Side-chain changes in an antibody Fv against an ASCH domain-containing protein

This site on the ASCH domain-containing protein asks a binder to handle two kinds of chemistry at once. Aromatic rings and a proline sit among acidic and basic side chains, largely on loops, so an antibody must cover nonpolar surface without burying a charge that has no partner. All structures and binding effects described here are computed, and none is measured.

Target sequence: MPKLAISVRQPWAWAIVHAGKSVENRSWKKGNPGLKFRGECCVHASKGMTRAEYEDAADFMATLGVTCPAPGDLQRGGIIGITTVADIVTELDSRWFFGPKGLLLRDTRPVDFIPSVGALGFFEWKPTPAESVEAAPKWLQPQPKADQPQPSFQLQLFGSQND

Starting Fv: VH: EVQLVQSGAEVKKPGSSVKVSCKASGGIFSKDLFSWVRQAPGQGLEWMGVIVPLFGRKNYAQKFQGRVTITADESTSTAYMELSSLRSEDTAVYYCARMKYGALGPDSWGQGTLVTVSS VL: NFMLTQPHSVSESPGKTVTISCTRSSGDFNGYNIQWYQQRPGSAPTTVIYEADERPSGVPDRFSGSIDSSSNSASLTISGLKTEDEADYYCQSMKFPLLIYVFGGGTKLTVL

Backbone model:
């Protein structure tokens, strides 16, 4: 296992490992030491995921023909894969690139989940006790649904282009 | 430097449509994003939508869904915005705005096109 | 979803310094995600600051930008005010992945 990890919010971490997302977007300014990193690292899935974050990402992925897993199926708070940072770019012909910086990722592969606390940038990770694993976000608990937004492909029709 | 030149002012009746053009020069059209932003008299800037010609992707503000169509013609380096079912509240200056893909906001603006909707 | 809030107006004398604030209602600027535009009457907006603190070519160094993470606020600072700085100023942030420009309501700067 690589010593270093980078923390990525779900469902983007899932997309890196399982959906062919071969770039990680960062807003790092000149002088950030992460801009110098090249080599192997773990992909750490962040613990936090808001409803809005999930829904916006799932709707975007639908425009790419990618089916985002249900929120409760997304592993969070630990290592989910290994990748290689090959380069850092400011432009890229990829639907996954939003910039302003892109970490180009190659040789990405899943690993069995390892609970771990995240940190900023590239960090030295350590396994944590199994009780730190969360199965689902709390906004998915059994509650009245009247005030909750729903993911919908229909919302994407207004932003989609017909060929 | 990217330059954006828009079509001229228009006077329209309620219920009609308007199509504003925005010709870009000095950049790589297929690698740019083009947004449309309007400004009613005495009001602030209001984002209407975006086109990403490289991927053919569009996104519109909810307020304009069903009335706005944004298109791009790479062969002429021209973006278009069409707004239908015009109302008097649509009286505004309409700007096209260009951003490099990967940036966080526009770096070039057209001169604006005044659209007046009056009975 | 988030909103950007600006003061409606600010005023200051020539030669002085003014700061225009832009407060983000939720989420953060991620250190970079704030742009500033100047709009003179009858003209299109022009960029004066991008990526929080970068100046485009041709923008005087008396224009500067910053972020205060503790208040979730960005600032445009104009030192050595000139009468030609009298304009409306808009902050803007990008909402991704949908590539939406979120604008503040604008601030009218009066130079008295």
């Amino acid at each position: 296992m690589p010593k270093l990890a980078i923390s990525v919010r779900q469902p983007w971490a899932w997309a890196i490992v399982h959906a062919g997302k071969s770039v990680e977007n960062r807003s790092w300014k000149k002088g950030n030491p992460g801009l110098k990193f090249r080599g192997e690292c773990c992909v750490h899935a962040s613990k936090g995921m808001t409803r809005a974050e999930y829904e916006d990402a799932a709707d975007f992925m639908a425009t790419l023909g990618v089916t985002c897993p249900a929120p409760g199926d997304l592993q969070r708070g630990g290592i989910i894969g290994i990748t290689t940072v090959a380069d850092i770019v400011t432009e890229l012909d990829s639907r996954w690139f939003f910039g302003p910086k892109g970490l180009l990722l190659r040789d990405t592969r899943p690993v069995d989940f390892i609970p771990s606390v995240g940190a900023l940038g590239f960090f030295e990770w350590k396994p944590t006790p199994a009780e730190s694993v969360e199965a689902a976000p709390k906004w998915l608990q059994p509650q009245p649904k009247a005030d909750q937004p729903q993911p919908s492909f229909q919302l994407q029709l207004f932003g989609s282009q017909n060929d | 430097e990217v330059q954006l030149v828009q079509s001229g002012a228009e006077v329209k009746k309620p219920g009609s449509s308007v199509k504003v053009s925005c010709k870009a020069s000095g950049g790589i059209f297929s690698k740019d994003l083009f947004s449309w932003v309007r400004q009613a008299p005495g009001q602030g800037l209001e984002w209407m939508g975006v086109i990403v010609p490289l991927f053919g992707r569009k996104n519109y503000a909810q307020k304009f869904q069903g009335r706005v169509t944004i298109t791009a013609d790479e062969s002429t380096s021209t973006a278009y915005m069409e707004l239908s079912s015009l109302r008097s509240e649509d009286t505004a200056v309409y700007y096209c705005a260009r951003m490099k893909y990967g940036a966080l906001g526009p770096d070039s603006w057209g001169q604006g096109t005044l659209v007046t909707v009056s009975s | 979803n988030f909103m950007l809030t600006q003061p409606h107006s600010v005023s200051e004398s020539p030669g002085k310094t003014v700061t225009i604030s832009c407060t983000r209602s939720s989420g953060d600027f991620n250190g970079y995600n704030i742009q500033w535009y100047q709009q003179r009457p009858g003209s299109a907006p022009t960029t004066v600051i991008y990526e929080a603190d970068e100046r485009p070519s041709g923008v005087p160094d008396r224009f500067s930008g910053s972020i205060d993470s503790s208040s979730n606020s960005a600032s445009l600072t104009i030192s050595g005010l000139k009468t030609e700085d009298e304009a409306d100023y808009y902050c803007q942030s990008m909402k991704f992945p949908l590539l939406i420009y979120v604008f503040g309501g604008g601030t009218k700067l009066t130079v008295l």

Numbering is sequential along each chain rather than following an antibody scheme. At the start, light-chain Pro97 rests against target Trp12, Asp56, Phe60 and Phe98, while light-chain Asp53 and Lys95 form salt bridges with target Lys29 and Asp56, respectively. The heavy chain mainly meets the target loop from Ser94 to Pro100. Each trial is built on and compared with the incumbent, the best design so far.

In trial 1, heavy-chain p.Leu104Tyr is predicted to impair binding severely. The leucine, in CDR-H3, lies against target Pro100, whereas the variant cannot be placed reliably on the target. Tyrosine often stacks well on proline, but its larger, rigid ring may not be accommodated in this version of the interface.

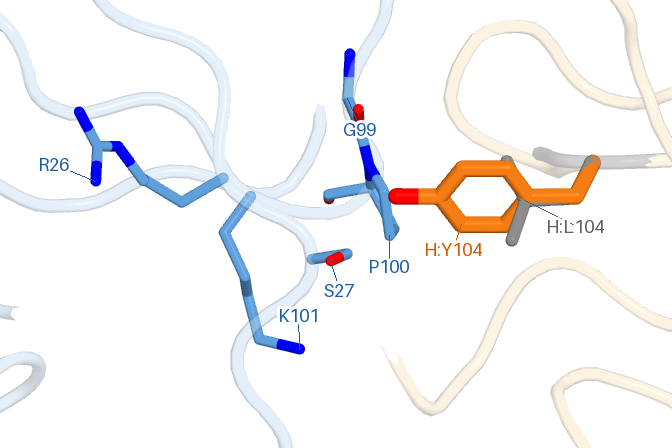
Heavy-chain p.Leu104Tyr overlaid on the incumbent's pose, with the old side chain gray, the new one orange, and target residues including Gly99 and Pro100 blue. These views use one predicted model apiece and draw its polar contacts as dashes; the text goes by what most predictions agree on, which may be fewer bonds.

Trial 2, light-chain p.Leu99Lys, ranks far lower. This CDR-L3 leucine only grazes target Phe98, and no dependable binding mode emerges with lysine. A plausible cost is putting a charge in nonpolar surroundings, where it loses water without compensation.

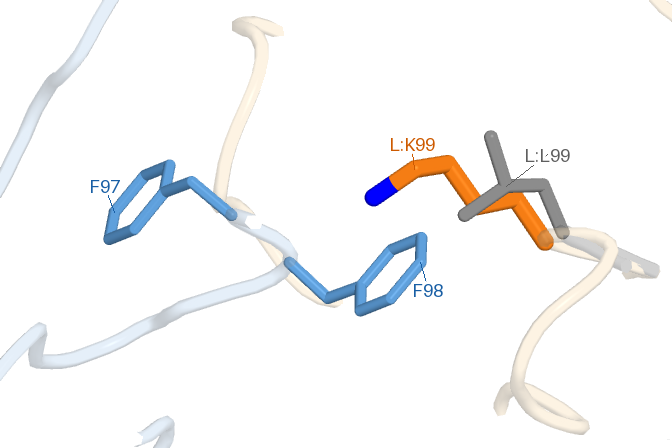
Light-chain p.Leu99Lys overlaid on the incumbent's pose, beside target Phe97 and Phe98.

Heavy-chain p.Val52Leu, in trial 3, gives a far better predicted binder and becomes the incumbent. Neither residue at this CDR-H2 position keeps a contact with the target, but the Fv repositions. Heavy-chain Lys31 gains a salt bridge to target Asp93, heavy-chain Lys100 meets target Glu91, and heavy-chain Tyr101 adds a hydrogen bond to the backbone of target Ser94. The benefit appears indirect, perhaps because the longer side chain alters how the binding loops are supported.

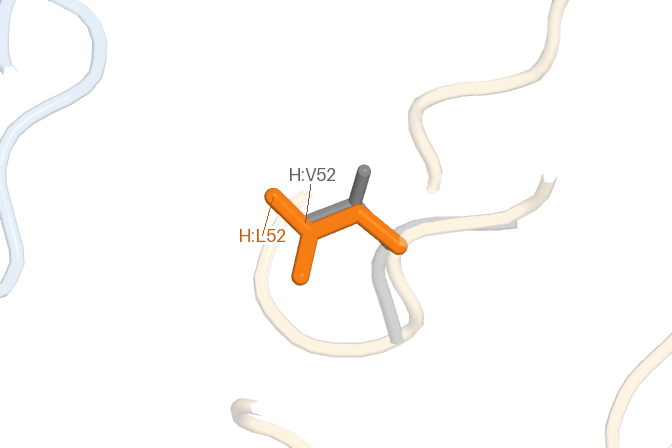
Heavy-chain p.Val52Leu, with no target residue near enough to draw.

With heavy-chain p.Phe55Val in trial 4, predicted affinity is much lower. The CDR-H2 phenylalanine spreads across target Asp93, Ser94 and Arg95, while the valine variant has no well-defined placement. A broad ring can cover the backbone and side-chain carbons of a polar loop, and valine probably lacks the reach.

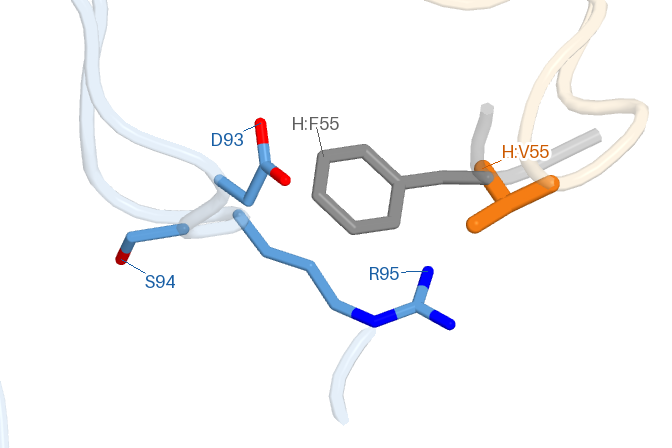
Heavy-chain p.Phe55Val overlaid on the incumbent's pose, with target Asp93, Ser94 and Arg95.

Trial 5 combines heavy-chain p.Leu104Tyr with light-chain p.Tyr32Asp and is predicted to be strongly deleterious. In the incumbent, the leucine contacts target Pro100 and the CDR-L1 tyrosine contacts target Ser27. The variant's complex is too uncertain to read. Aspartate replaces a broad packing surface with a small charged group, but the heavy-chain change has already fared poorly alone, so the loss cannot be assigned to either.

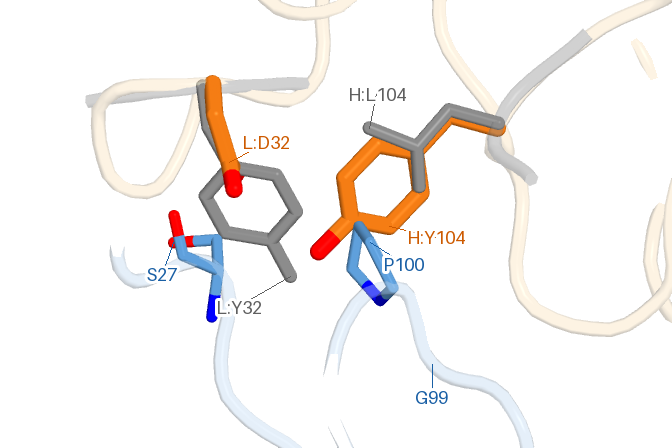
Light-chain p.Tyr32Asp and heavy-chain p.Leu104Tyr overlaid on the incumbent's pose, near target Ser27, Gly99 and Pro100.

Heavy-chain p.Phe55Asp and p.Gly102Phe, paired in trial 6, rank far lower. Where the original ring covers target Asp93 through Arg95, aspartate only brushes Arg95. The CDR-H3 glycine lightly skirts target Phe97 through Pro100, and its replacement presses on target Phe98. As the Fv moves, heavy-chain Tyr101 loses its hydrogen bond to target Ser94 and heavy-chain Leu104 loses its packing against target Pro100. The new aromatic contact evidently does not offset these losses, though each change's share is unknown.

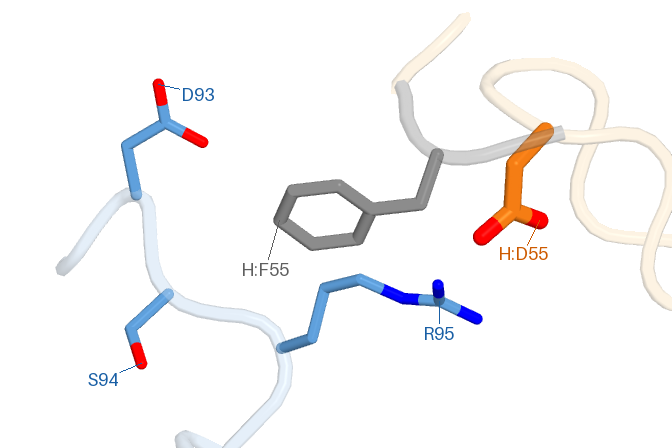
Heavy-chain p.Phe55Asp with target Asp93, Ser94 and Arg95.

Trial 7 makes heavy-chain p.Gly102Tyr alone and yields a much poorer predicted binder. Glycine's close approach to target Phe97 through Pro100 gives way to a complex with no trustworthy arrangement. This suggests that there is little room for a ring where the two loops pass each other.

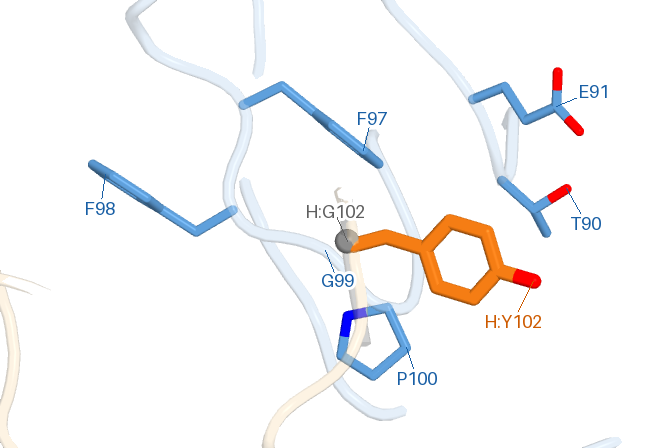
Heavy-chain p.Gly102Tyr overlaid on the incumbent's pose, among target Thr90, Glu91 and Phe97 through Pro100.

In trial 8, light-chain p.Phe96Ser with p.Leu98Gln is predicted to impair binding greatly. Both sit in CDR-L3, where the phenylalanine leans on target Phe98 and the leucine just reaches target Asp56, Leu157 and Phe158. The variant's contacts cannot be established. Making both side chains polar probably removes hydrophobic cover, although their effects are not separated.

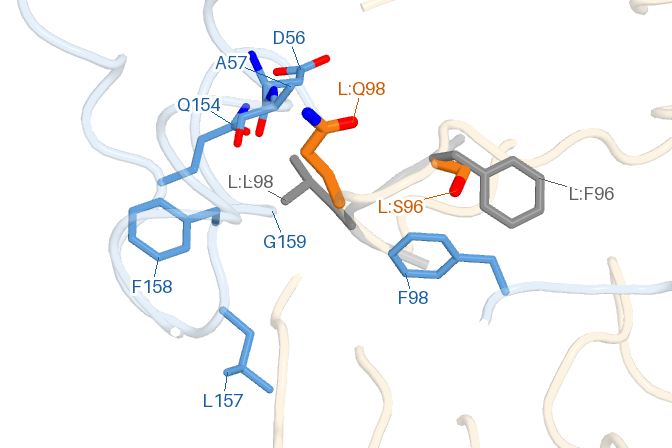
Light-chain p.Phe96Ser and p.Leu98Gln overlaid on the incumbent's pose, with target residues including Asp56, Phe98, Leu157 and Phe158.

Heavy-chain p.Tyr101Ile, in trial 9, is predicted to be neutral and is not kept. The CDR-H3 tyrosine lies against target Phe97 and hydrogen-bonds to the backbone of target Ser94 and Phe97. Isoleucine retains only the packing. The Fv also shifts, losing the packing of heavy-chain Lys100 against target Glu91 and of light-chain Glu51 against target Pro100. Nonpolar contact may be what matters most here, but the contacts do not explain why these losses cost so little.

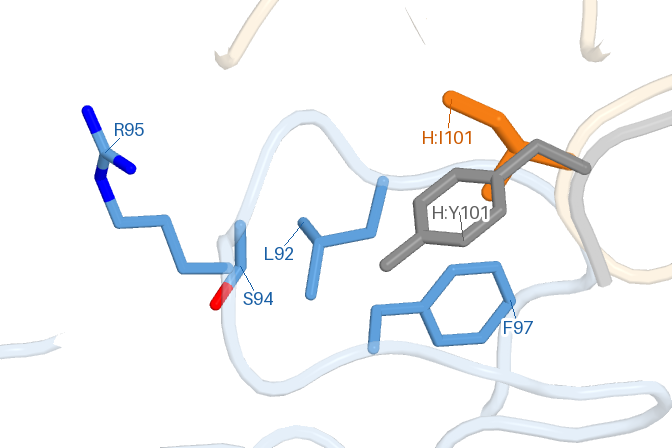
Heavy-chain p.Tyr101Ile with target Leu92, Ser94, Arg95 and Phe97.

Trial 10 joins light-chain p.Asn30Ala and p.Asp53Trp, and predicted affinity is far lower. The CDR-L1 asparagine has only a marginal contact with target Ser27, whereas the CDR-L2 aspartate pairs with target Lys29. No reliable complex is obtained for the variant. Exchanging a charge partner for a bulky indole is a reasonable suspect, but the alanine may also contribute.

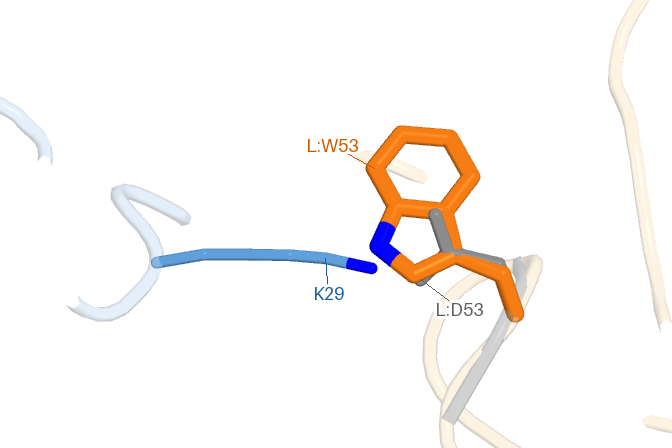
Light-chain p.Asp53Trp overlaid on the incumbent's pose, next to target Lys29.

In trial 11, heavy-chain p.Lys58Leu is predicted to improve binding and is carried forward. The CDR-H2 lysine grazes target Gln156. After a shift of the Fv, leucine instead brushes target Leu157 and Gln161. An uncharged, nonpolar side chain may suit this edge of the site, though such faint contacts do not fully account for the gain.

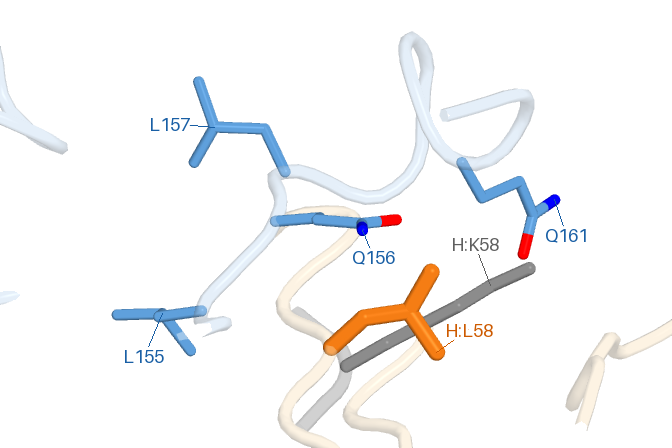
Heavy-chain p.Lys58Leu with target Leu155, Gln156, Leu157 and Gln161.

Trial 12 combines heavy-chain p.Leu104Tyr with light-chain p.Phe96Ile, ranks higher and becomes the incumbent. The leucine by now only skims target Pro100, and tyrosine makes fuller contact with it. Isoleucine preserves the contact with target Phe98, and light-chain Leu98 settles against target Asp56 as the Fv adjusts. The same tyrosine is present in the much poorer predicted binders of trials 1 and 5, so its effect seems to depend on context. The smaller light-chain residue or the preceding shift may make room for it, but neither change can be credited alone.

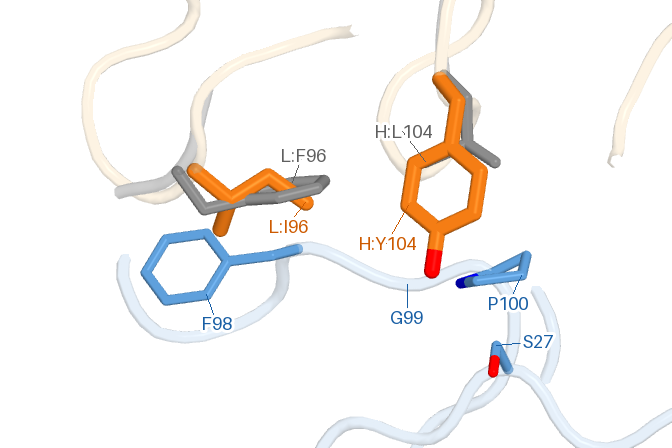
Heavy-chain p.Leu104Tyr and light-chain p.Phe96Ile with target Ser27, Phe98, Gly99 and Pro100.

Heavy-chain p.Leu33Ile, in trial 13, ranks about level, and the incumbent stands. Neither isomer at this CDR-H1 position consistently touches the target, which fits a conservative exchange having little effect. The salt bridge from light-chain Lys95 to target Asp56 disappears, suggesting that it is dispensable in this setting.

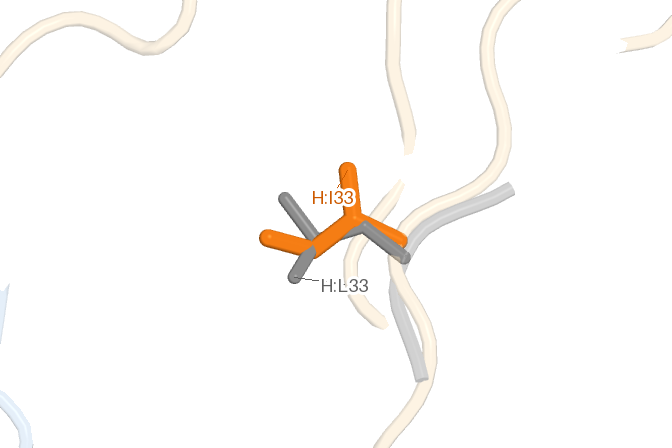
Heavy-chain p.Leu33Ile, with no target residue within drawing distance.

Trial 14, heavy-chain p.Gly102Arg, is predicted to be highly deleterious. Glycine still runs close along target Phe97 through Pro100, and the arginine variant finds no convincing fit. A flexible, charged side chain thus fares as poorly as the rings, which points to limited space or to a backbone shape that favors glycine.

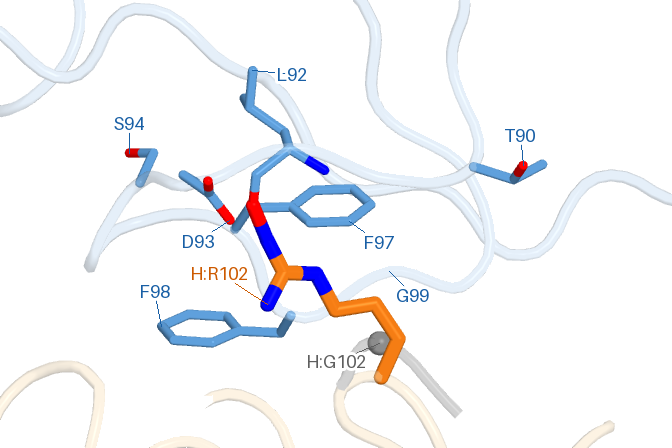
Heavy-chain p.Gly102Arg with target residues including Asp93, Ser94, Phe97 and Phe98.

In trial 15, heavy-chain p.Lys31Arg with light-chain p.Tyr32Pro leaves predicted affinity about the same, and neither is adopted. The CDR-H1 lysine pairs with target Asp93, while arginine bridges to both target Glu91 and Asp93. Proline, like the tyrosine before it, sits against target Ser27 and Lys29. The Fv moves, bringing heavy-chain Leu58 onto target Phe158 and light-chain Leu98 onto target Leu155. The added contacts bring no net predicted benefit, and the changes may be individually neutral or may offset each other.

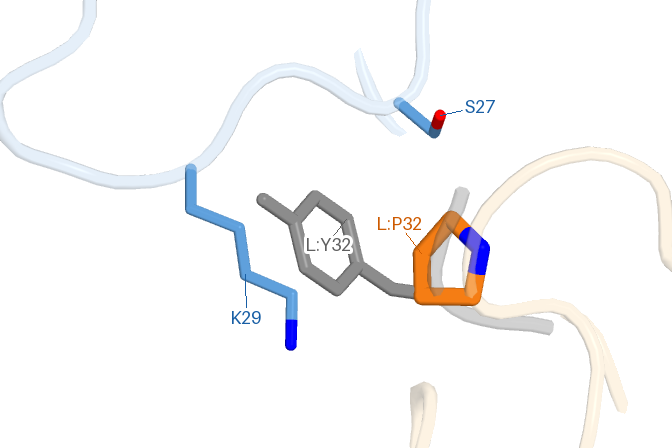
Light-chain p.Tyr32Pro with target Ser27 and Lys29.

The best design overall is that of trial 12, carrying heavy-chain p.Val52Leu, p.Lys58Leu and p.Leu104Tyr with light-chain p.Phe96Ile. It ranks far higher than the start, and its interface is modelled with confidence.

Final Fv: VH: EVQLVQSGAEVKKPGSSVKVSCKASGGIFSKDLFSWVRQAPGQGLEWMGVILPLFGRLNYAQKFQGRVTITADESTSTAYMELSSLRSEDTAVYYCARMKYGAYGPDSWGQGTLVTVSS VL: NFMLTQPHSVSESPGKTVTISCTRSSGDFNGYNIQWYQQRPGSAPTTVIYEADERPSGVPDRFSGSIDSSSNSASLTISGLKTEDEADYYCQSMKIPLLIYVFGGGTKLTVL

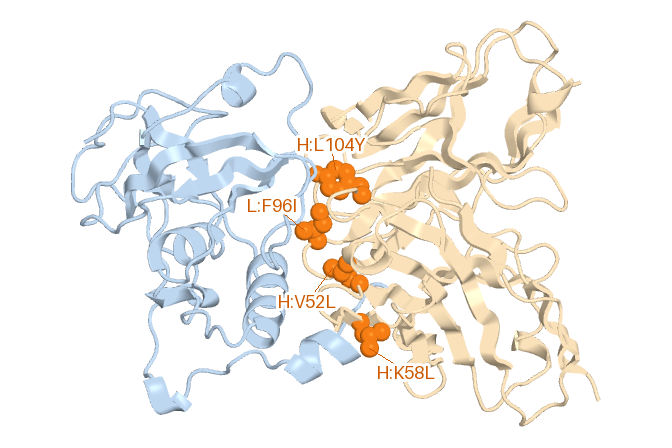
The whole final complex, with the target pale blue, the binder pale orange and side chains that differ from the start as orange spheres.

The predictions favor close nonpolar cover of the target loop from Asp93 to Pro100. On the heavy chain, that means a broad ring at position 55, tyrosine or isoleucine at 101, and glycine at 102. Heavy-chain Tyr104 suits target Pro100, but is favored only in a design that also has heavy-chain Leu58 and light-chain Ile96. Light-chain Pro97 and a hydrophobic residue at light-chain position 96 cover the aromatic patch around target Phe98. Leucine is preferred at heavy-chain positions 52 and 58, despite little or no direct contact.

Around this core, the favored design matches charges: heavy-chain Lys31 and Lys100 meet target Asp93 and Glu91, and light-chain Asp53 and Glu54 meet target Lys29. The predictions argue against bulk at heavy-chain position 102, a small residue at heavy-chain position 55 and lysine at light-chain position 99. With less certainty, since the changes come in pairs, they also discourage polar residues at light-chain positions 96 and 98 and the loss of light-chain Asp53.